Our target is a nuclear transport factor 2 family protein from the FCB group of bacteria.

Target sequence: MNNLRYSLAVLCTLALLPARGSADEESVRSAVMDHYQAFAAKDHEGLGRSFAPGYTIFSSSGGLLREGFDRDRMKSGFKAGLTFNLKPRHIEVQLFENTAVVTGYLDARISMKKQRSRVHTLRLSSVWVEQEGGWHLAHEHLSRLVLRSAFPPARQSETVAQEDKQGIDFEAWLLTFADILF

Starting minibinder sequence: MKLDELLDIEDVDDFIDGLKDFFGDGQGEDMIRELEEAKDDPEKQKELMEEHKNELIEMLFDAMF

Modelled complex:
């Protein structure tokens, strides 16, 4: 009788203690979900705070590595009618102390006023770091999900040819003309 | 609201110049050619930009993601 009570108490104590990895995984998962929901909330300040210093991204367009997040440009986009519908799917988290590798998929659509893009499925890989008690996005790599032989081979070279000219300036330039286009 | 009410002619030229800088190797080439061929026809330019707005939103997506 006493050994069963001790064994149950030890088991309950162990169950209460193992949550550091699981609690950290759930905090990372929550930070990931909150980050993408901030786009729908048009929260440019919250988005700016969710990035780690030195944030970088490889976008799905195949261009060069981009650095930083421009919250003022995002604010201008929201004012011009830019909206986002971003749905993370099948998010998995691998913890390494204060660093997390996140993988999954992102169903993404943008709209400018009433003009809507197609929905794109992107493959998502990202690195999150814990700083000051919160998780921040340090690096993101996005690529198009390829299902079977969906891409004609001849079209792949056109994207590569434009890499050097497609920096951050094209997005800002297009948003400047958004009221005309959309 | 009409295009010429939102922009003067200088802003349309700046838009065309930006397209040339970003898409000179094929993507957007047809749009650029059509806009340049209609440079003296503001109503045609407005029609062309409206016709290509689906392509332009996809280009914006590609720039952001």
């Amino acid at each position: 009788m006493n050994n069963l009570r001790y064994s149950l108490a030890v088991l309950c104590t162990l169950a209460l203690l193992p949550a550091r990895g699981s609690a950290d995984e759930e905090s990372v998962r929550s930070a990931v979900m909150d980050h993408y929901q901030a786009f729908a909330a048009k929260d440019h300040e919250g988005l700016g705070r969710s990035f780690a210093p030195g944030y970088t991204i490889f976008s799905s367009s195949g261009g060069l590595l981009r650095e930083g997040f421009d919250r003022d440009r995002m604010k201008s986009g929201f004012k011009a009618g830019l909206t986002f519908n971003l749905k993370p799917r099948h998010i998995e988290v691998q913890l390494f102390e204060n660093t997390a590798v996140v993988t999954g998929y992102l169903d993404a659509r943008i709209s400018m006023k009433k003009q809507r893009s197609r929905v794109h499925t992107l493959r998502l890989s990202s690195v999150w770091v814990e700083q000051e008690g919160g998780w921040h996005l340090a690096h993101e790599h996005l690529s198009r999900l390829v299902l079977r032989s969906a891409f004609p081979p001849a079209r792949q070279s056109e994207t590569v040819a434009q890499e050097d000219k497609q920096g951050i300036d094209f997005e800002a330039w297009l948003l400047t003309f958004a009221d005309i286009l959309f | 609201m009409k295009l010429d009410e939102l922009l003067d002619i200088e802003d349309v030229d700046d838009f065309i110049d930006g397209l040339k800088d970003f898409f000179g190797d094929g993507q957007g080439e047809d749009m650029i050619r059509e806009l340049e061929e209609a440079k003296d026809d503001p109503e045609k330019q407005k029609e062309l930009m409206e016709e290509h707005k689906n392509e332009l939103i996809e280009m914006l997506f590609d720039a952001m993601f």

Every structure, and every gain, loss or tie we discuss, comes from computation rather than measurement.

We begin with I to L at position 57, in the binder's fourth helix. Predicted affinity is about the same. Leucine rests against the same target residues as isoleucine, I110, Q115, R116 and S117, so this spot seems to accept either shape. Binder F15 loses touch with target F177, and the starting design remains the running best.

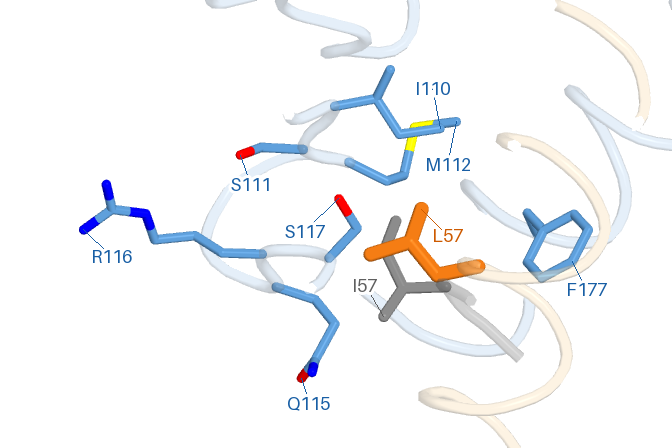
I to L at position 57 near target I110, Q115, R116 and S117, with the old side chain gray, the new one orange and target residues blue. Only one of the repeated predictions is pictured each time, with dashes for its possible hydrogen bonds; only those that persist from model to model count as bonds in the text.

Next comes K to E at position 46, on the same helix. Computed binding hardly moves. The lysine has no lasting contact, whereas the glutamate lies against target F170, and binder F22 reaches target S61. These additions bring no evident benefit, and the replacement is dropped.

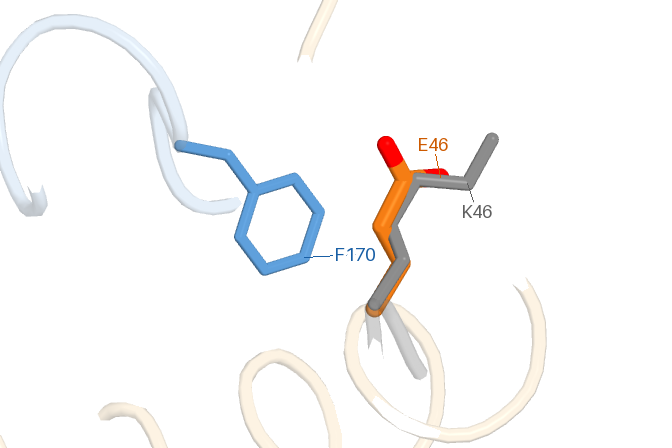
K to E at position 46 beside target F170, with the old binder overlaid on the new pose.

Now take E to Q at position 58, which is predicted to diminish binding sharply. The glutamate lies along target S117 and R118, forms a salt bridge with R118, and hydrogen-bonds to both the R118 backbone and H120. Glutamine has nearly the same shape but no charge, and this candidate cannot be placed reliably on the target. We can infer that the negative charge matters here.

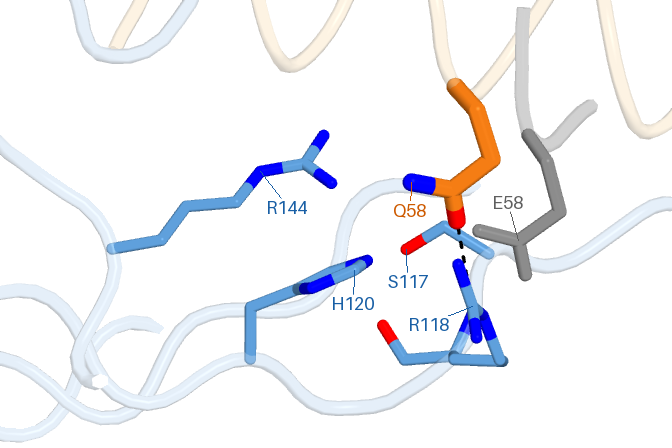
E to Q at position 58, with target S117, R118, H120 and R144.

One residue along, we try M to I at position 59. Predicted affinity is essentially unchanged. Isoleucine meets target F170, where methionine makes no consistent contact. As at position 46, touching that ring is not enough to displace the running best.

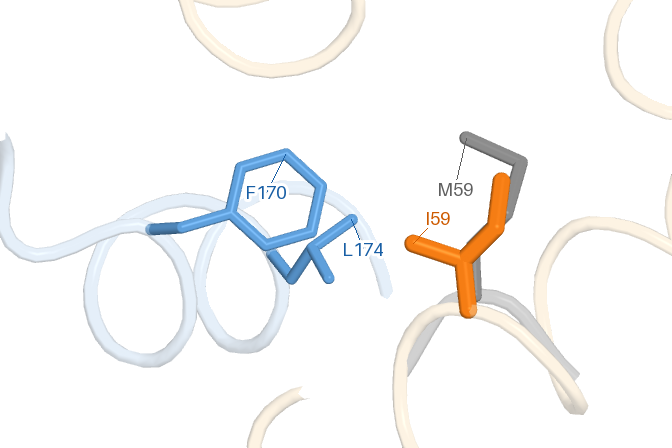
M to I at position 59, near target F170 and L174.

With I to F at position 57, the candidate is predicted to bind much worse. No trustworthy pose emerges, so we cannot see what the ring does. Since isoleucine and leucine both fit between target I110 and the Q115 to S117 loop, phenylalanine is plausibly too bulky or too rigid for that space.

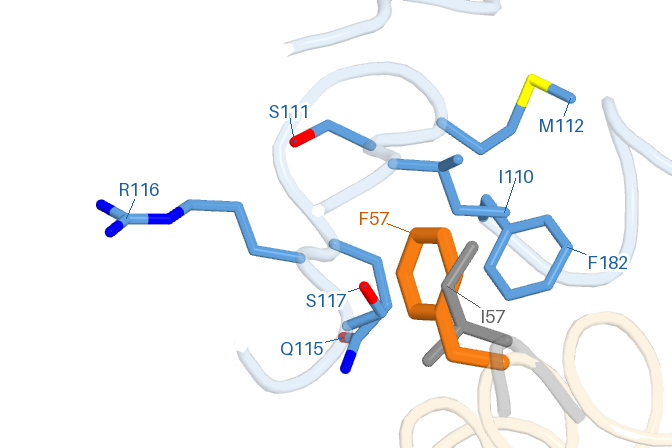
I to F at position 57 among target I110, Q115, R116 and S117, with the candidate overlaid on the earlier pose.

Our next candidate pairs Q to M at position 27 with L to A at position 60. Computed binding goes down. Position 27, in a binder loop, stays clear of the target with either residue. At position 60, leucine's contact with target I110 disappears, while the alanine and binder F23 meet target F177. Losing hydrophobic cover on I110 is a reasonable explanation, though neither replacement is tested alone.

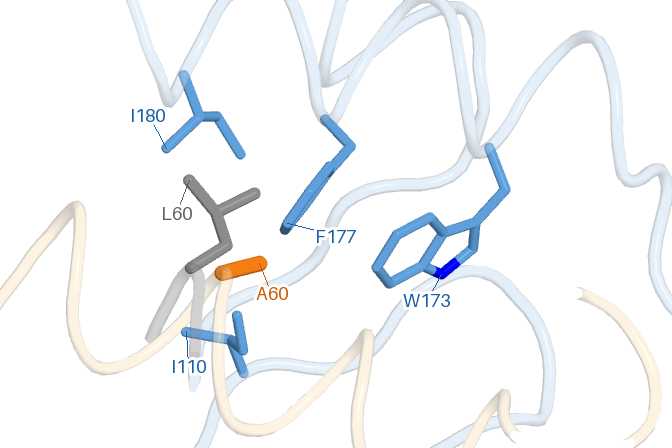
L to A at position 60, with target I110, W173, F177 and I180 and the old binder overlaid on the new pose.

Suppose we combine I to L at position 57 with L to A at position 60. Predicted affinity is far lower, and the binder's placement becomes uncertain. Both original side chains touch target I110. Leucine at 57 is tolerated alone, so suspicion falls on the small alanine, or on disturbing both contacts at once.

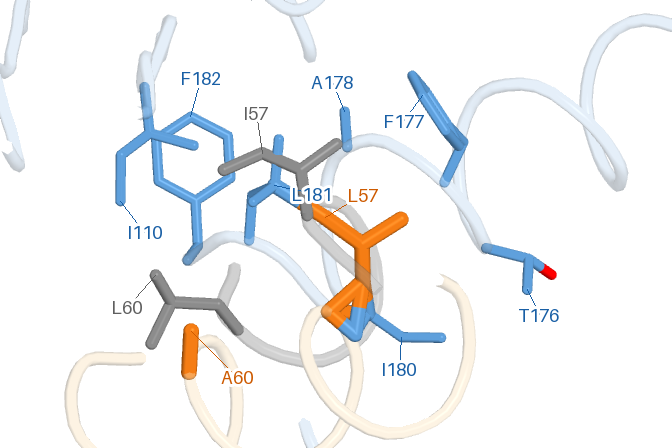
I to L at position 57 and L to A at position 60, with target I110, F177, I180 and L181.

Here is G to S at position 18, together with I to L at position 57. The candidate is predicted to bind about as well as the running best. Serine gives the second helix a contact with target F182 that glycine lacks, and leucine keeps the usual neighbors at 57. The tie matches leucine alone, suggesting that serine adds little, and neither is kept.

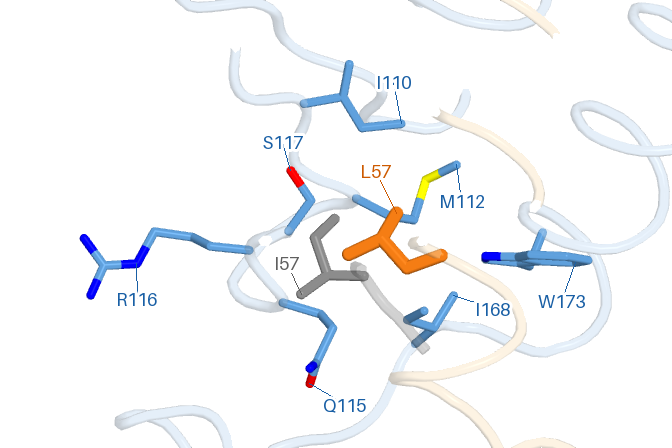
I to L at position 57, with target I110, Q115, R116 and S117.

We turn to L to D at position 3, with F to E at position 61. Computed binding drops steeply. L3, in the first helix, does not engage the target in the running best, but F61 lies across target A108, I110, H120 and L122. A carboxylate would be costly to bury on that largely nonpolar surface. That is an inference, since two residues change and the candidate has no dependable pose.

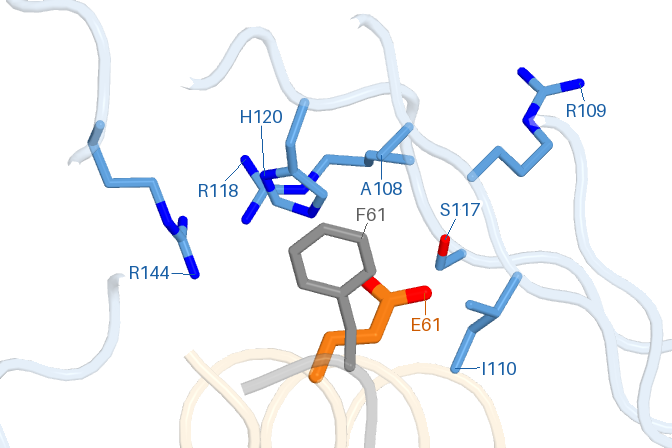
F to E at position 61 near target A108, I110 and H120, with the candidate overlaid on the earlier pose.

Then come A to Y at position 63 and F to K at position 65. The pair is predicted to diminish binding greatly. A63 only grazes target R66. F65, the binder's last residue, nestles among target F84, L86, I110 and L142, while its backbone hydrogen-bonds to target S60. With no convincing model of the new complex, we can only suspect that lysine's charge suits this oily pocket poorly, or that tyrosine crowds its surroundings.

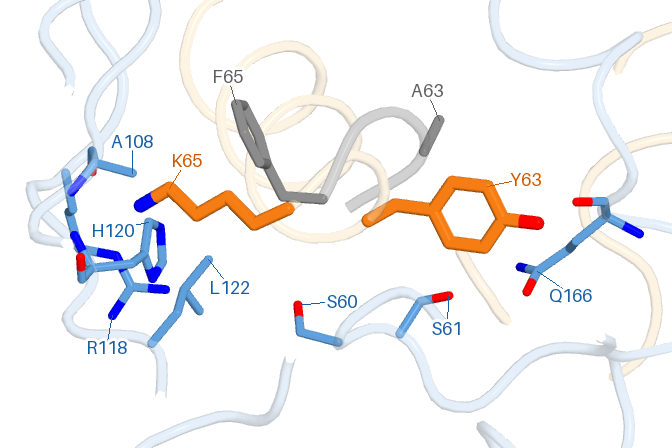
A to Y at position 63 and F to K at position 65 near target S60, S61 and L122, with the candidate overlaid on the earlier pose.

Consider Q to S at position 27 alongside E to L at position 58. Predicted affinity is much lower, and the pose is unresolved. Q27 has no regular target partner to lose. Leucine at 58, however, can form neither the salt bridge to target R118 nor the side-chain hydrogen bonds. Taken with the glutamine result, this points to a need for the carboxylate.

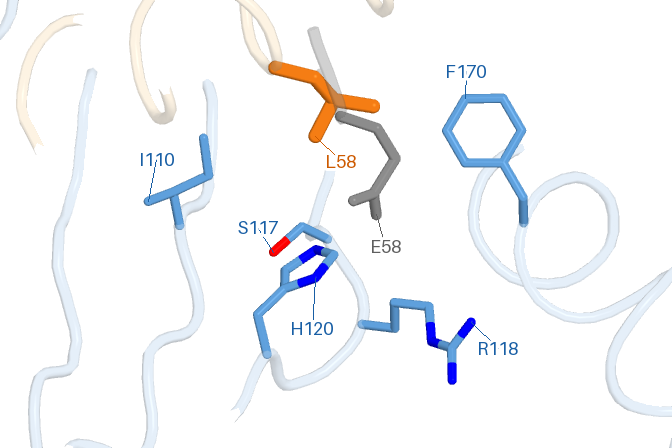
E to L at position 58, with target S117, R118 and H120.

Another candidate carries M to D at position 64 and F to T at position 65. It is predicted to bind far worse. In the running best, M64 leans on target L82 and F84, beside the pocket holding F65. Exchanging two large hydrophobic side chains for small polar ones probably leaves this patch poorly covered, although we have no reliable pose and cannot divide the blame.

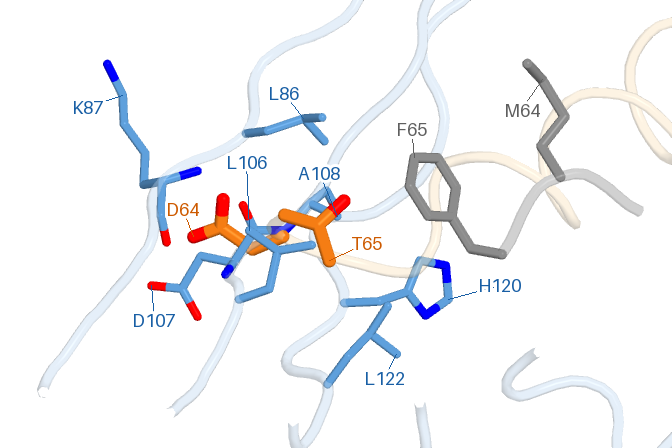
M to D at position 64 and F to T at position 65 near target L86, L106 and L122, with the candidate overlaid on the earlier pose.

What about L to M at position 7, with F to S at position 65? Computed binding goes down a long way, and the binder finds no clear placement. L7 makes no persistent contact beforehand, and methionine is a mild change. Serine, too small and polar to stand in for the ring against target F84, L86 and L142, is the likelier cause.

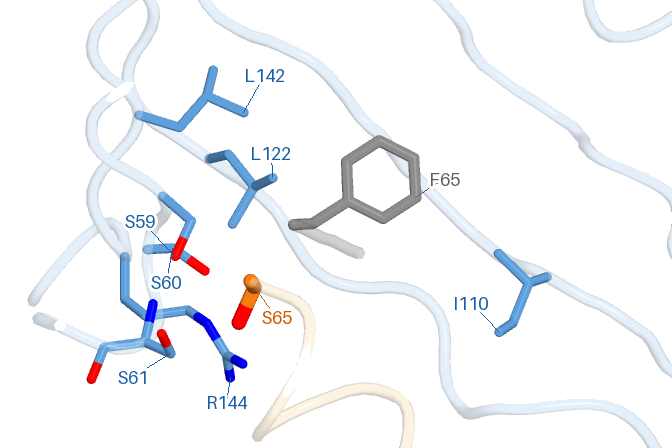
F to S at position 65 near target S60, I110, L122 and L142, with the candidate overlaid on the earlier pose.

Now we make F to Y at position 65 on its own. This is predicted to boost binding. Tyrosine keeps the backbone hydrogen bonds to target S60 and the contacts with F84, L86 and L142, while trading I110 for L122. The pose also shifts: binder L3 meets target M112 and L181, and binder D4 meets target A80. Meanwhile binder F15 leaves target F177, and binder N54 loses its hydrogen bond to target Q115. Retaining a ring seems to keep the pocket filled, and the gain may owe something to the newly engaged first helix. This candidate becomes the running best.

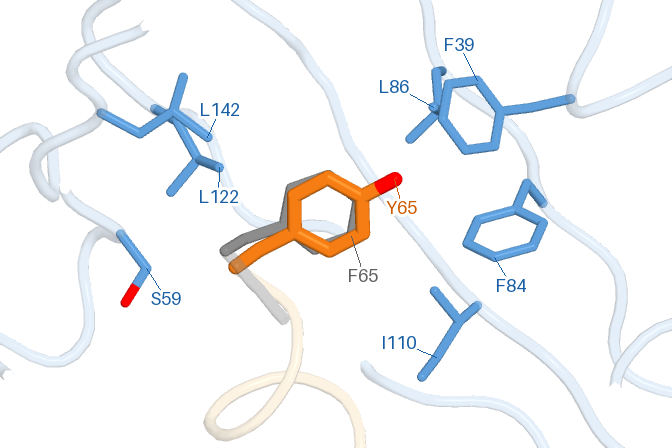
F to Y at position 65, among target F84, L86, I110, L122 and L142.

On that background, we try K to E at position 53. Predicted affinity is far lower. Both side chains touch target Q115, but the pose moves, breaking binder L7's contact with target K113 and binder E50's hydrogen bond to Q115. Perhaps an acid so close to E50 unsettles this part of the helix, though the contact at 53 itself does not explain the drop. The lysine stays.

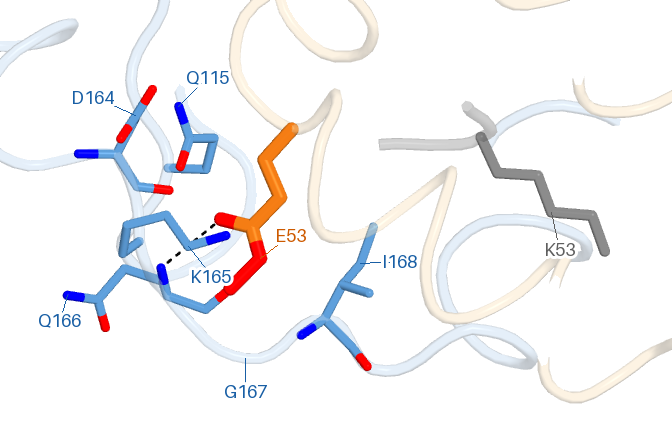
K to E at position 53 near target Q115, with the old binder overlaid on the new pose.

Next we join E to Y at position 51 with I to L at position 57. Computed binding goes up. Neither residue at 51 holds a contact with the target. Leucine keeps all the neighbors of isoleucine and adds target S111, while binder N54 gains a hydrogen bond to the backbone of target R116. The helix may sit more snugly against this loop, but leucine was neutral on the starting design, so we cannot credit either replacement alone. Both enter the running best.

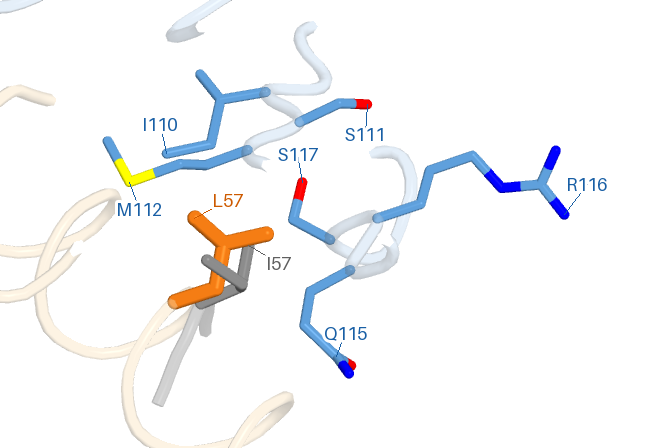
I to L at position 57, with target I110, S111, Q115, R116 and S117.

From there we make F to M at position 61 and Y to F at position 65. This candidate is predicted to bind better. Methionine, hydrophobic but flexible, preserves the contacts with target A108, I110 and H120. The restored phenylalanine touches target F39 as well as F84, L86 and L142, keeping one of the two hydrogen bonds to S60. Elsewhere, binder D30 reaches target K165 and Q166, and binder N54 again hydrogen-bonds to target Q115. Since tyrosine was favored earlier, the preferred ring may depend on its neighbors, or methionine may supply the gain. Both replacements are kept.

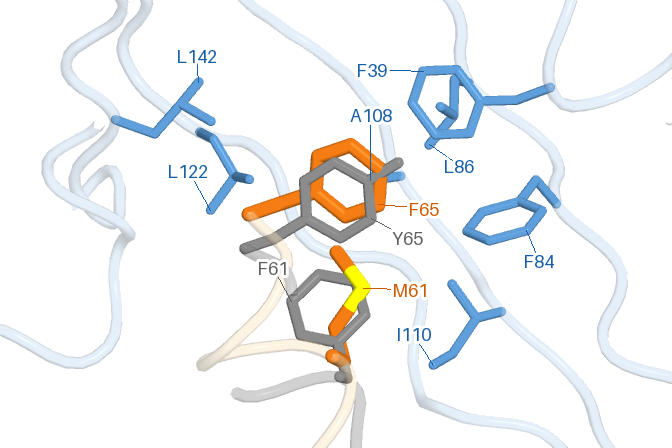
F to M at position 61 and Y to F at position 65, with target F39, F84, L86, A108, I110 and L142.

That candidate is the best overall. It has a confidently modelled interface and far higher predicted affinity than the start, from which it differs by E to Y at position 51, I to L at position 57 and F to M at position 61.

Final sequence: MKLDELLDIEDVDDFIDGLKDFFGDGQGEDMIRELEEAKDDPEKQKELMEYHKNELLEMLMDAMF

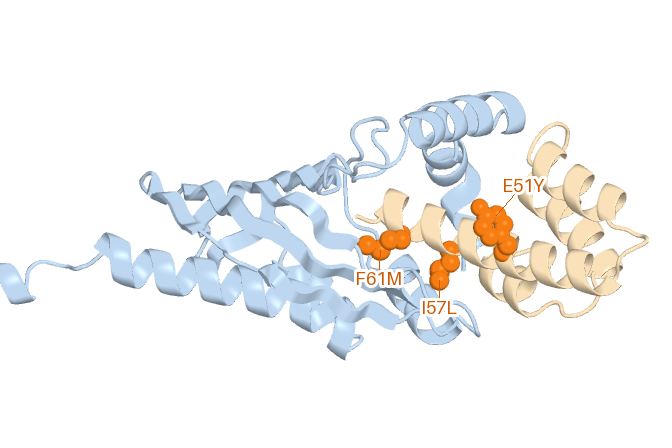
The whole final complex, with the target pale blue, the binder pale orange and side chains that differ from the start as orange spheres.

So what does this target want? The predictions favor an interface carried by the binder's fourth helix and final residue. They favor glutamate at 58 facing target R118 and H120, and an aromatic ring at 65 against target F84, L86 and L142. Around target I110, they favor leucine or isoleucine at 57, leucine at 60, and methionine or phenylalanine at 61, with methionine at 64 covering target L82 and F84. Lysine is preferred to glutamate at 53. Binder N54 and D62, never varied, add modelled hydrogen bonds to the target's Q115 and R116 and a salt bridge to its R144, respectively.

The predictions argue against removing the charge at 58, reversing it at 53, or putting phenylalanine at 57. On the weaker evidence of paired replacements, they also disfavor alanine at 60 and charged or small polar side chains at 61, 64 and 65.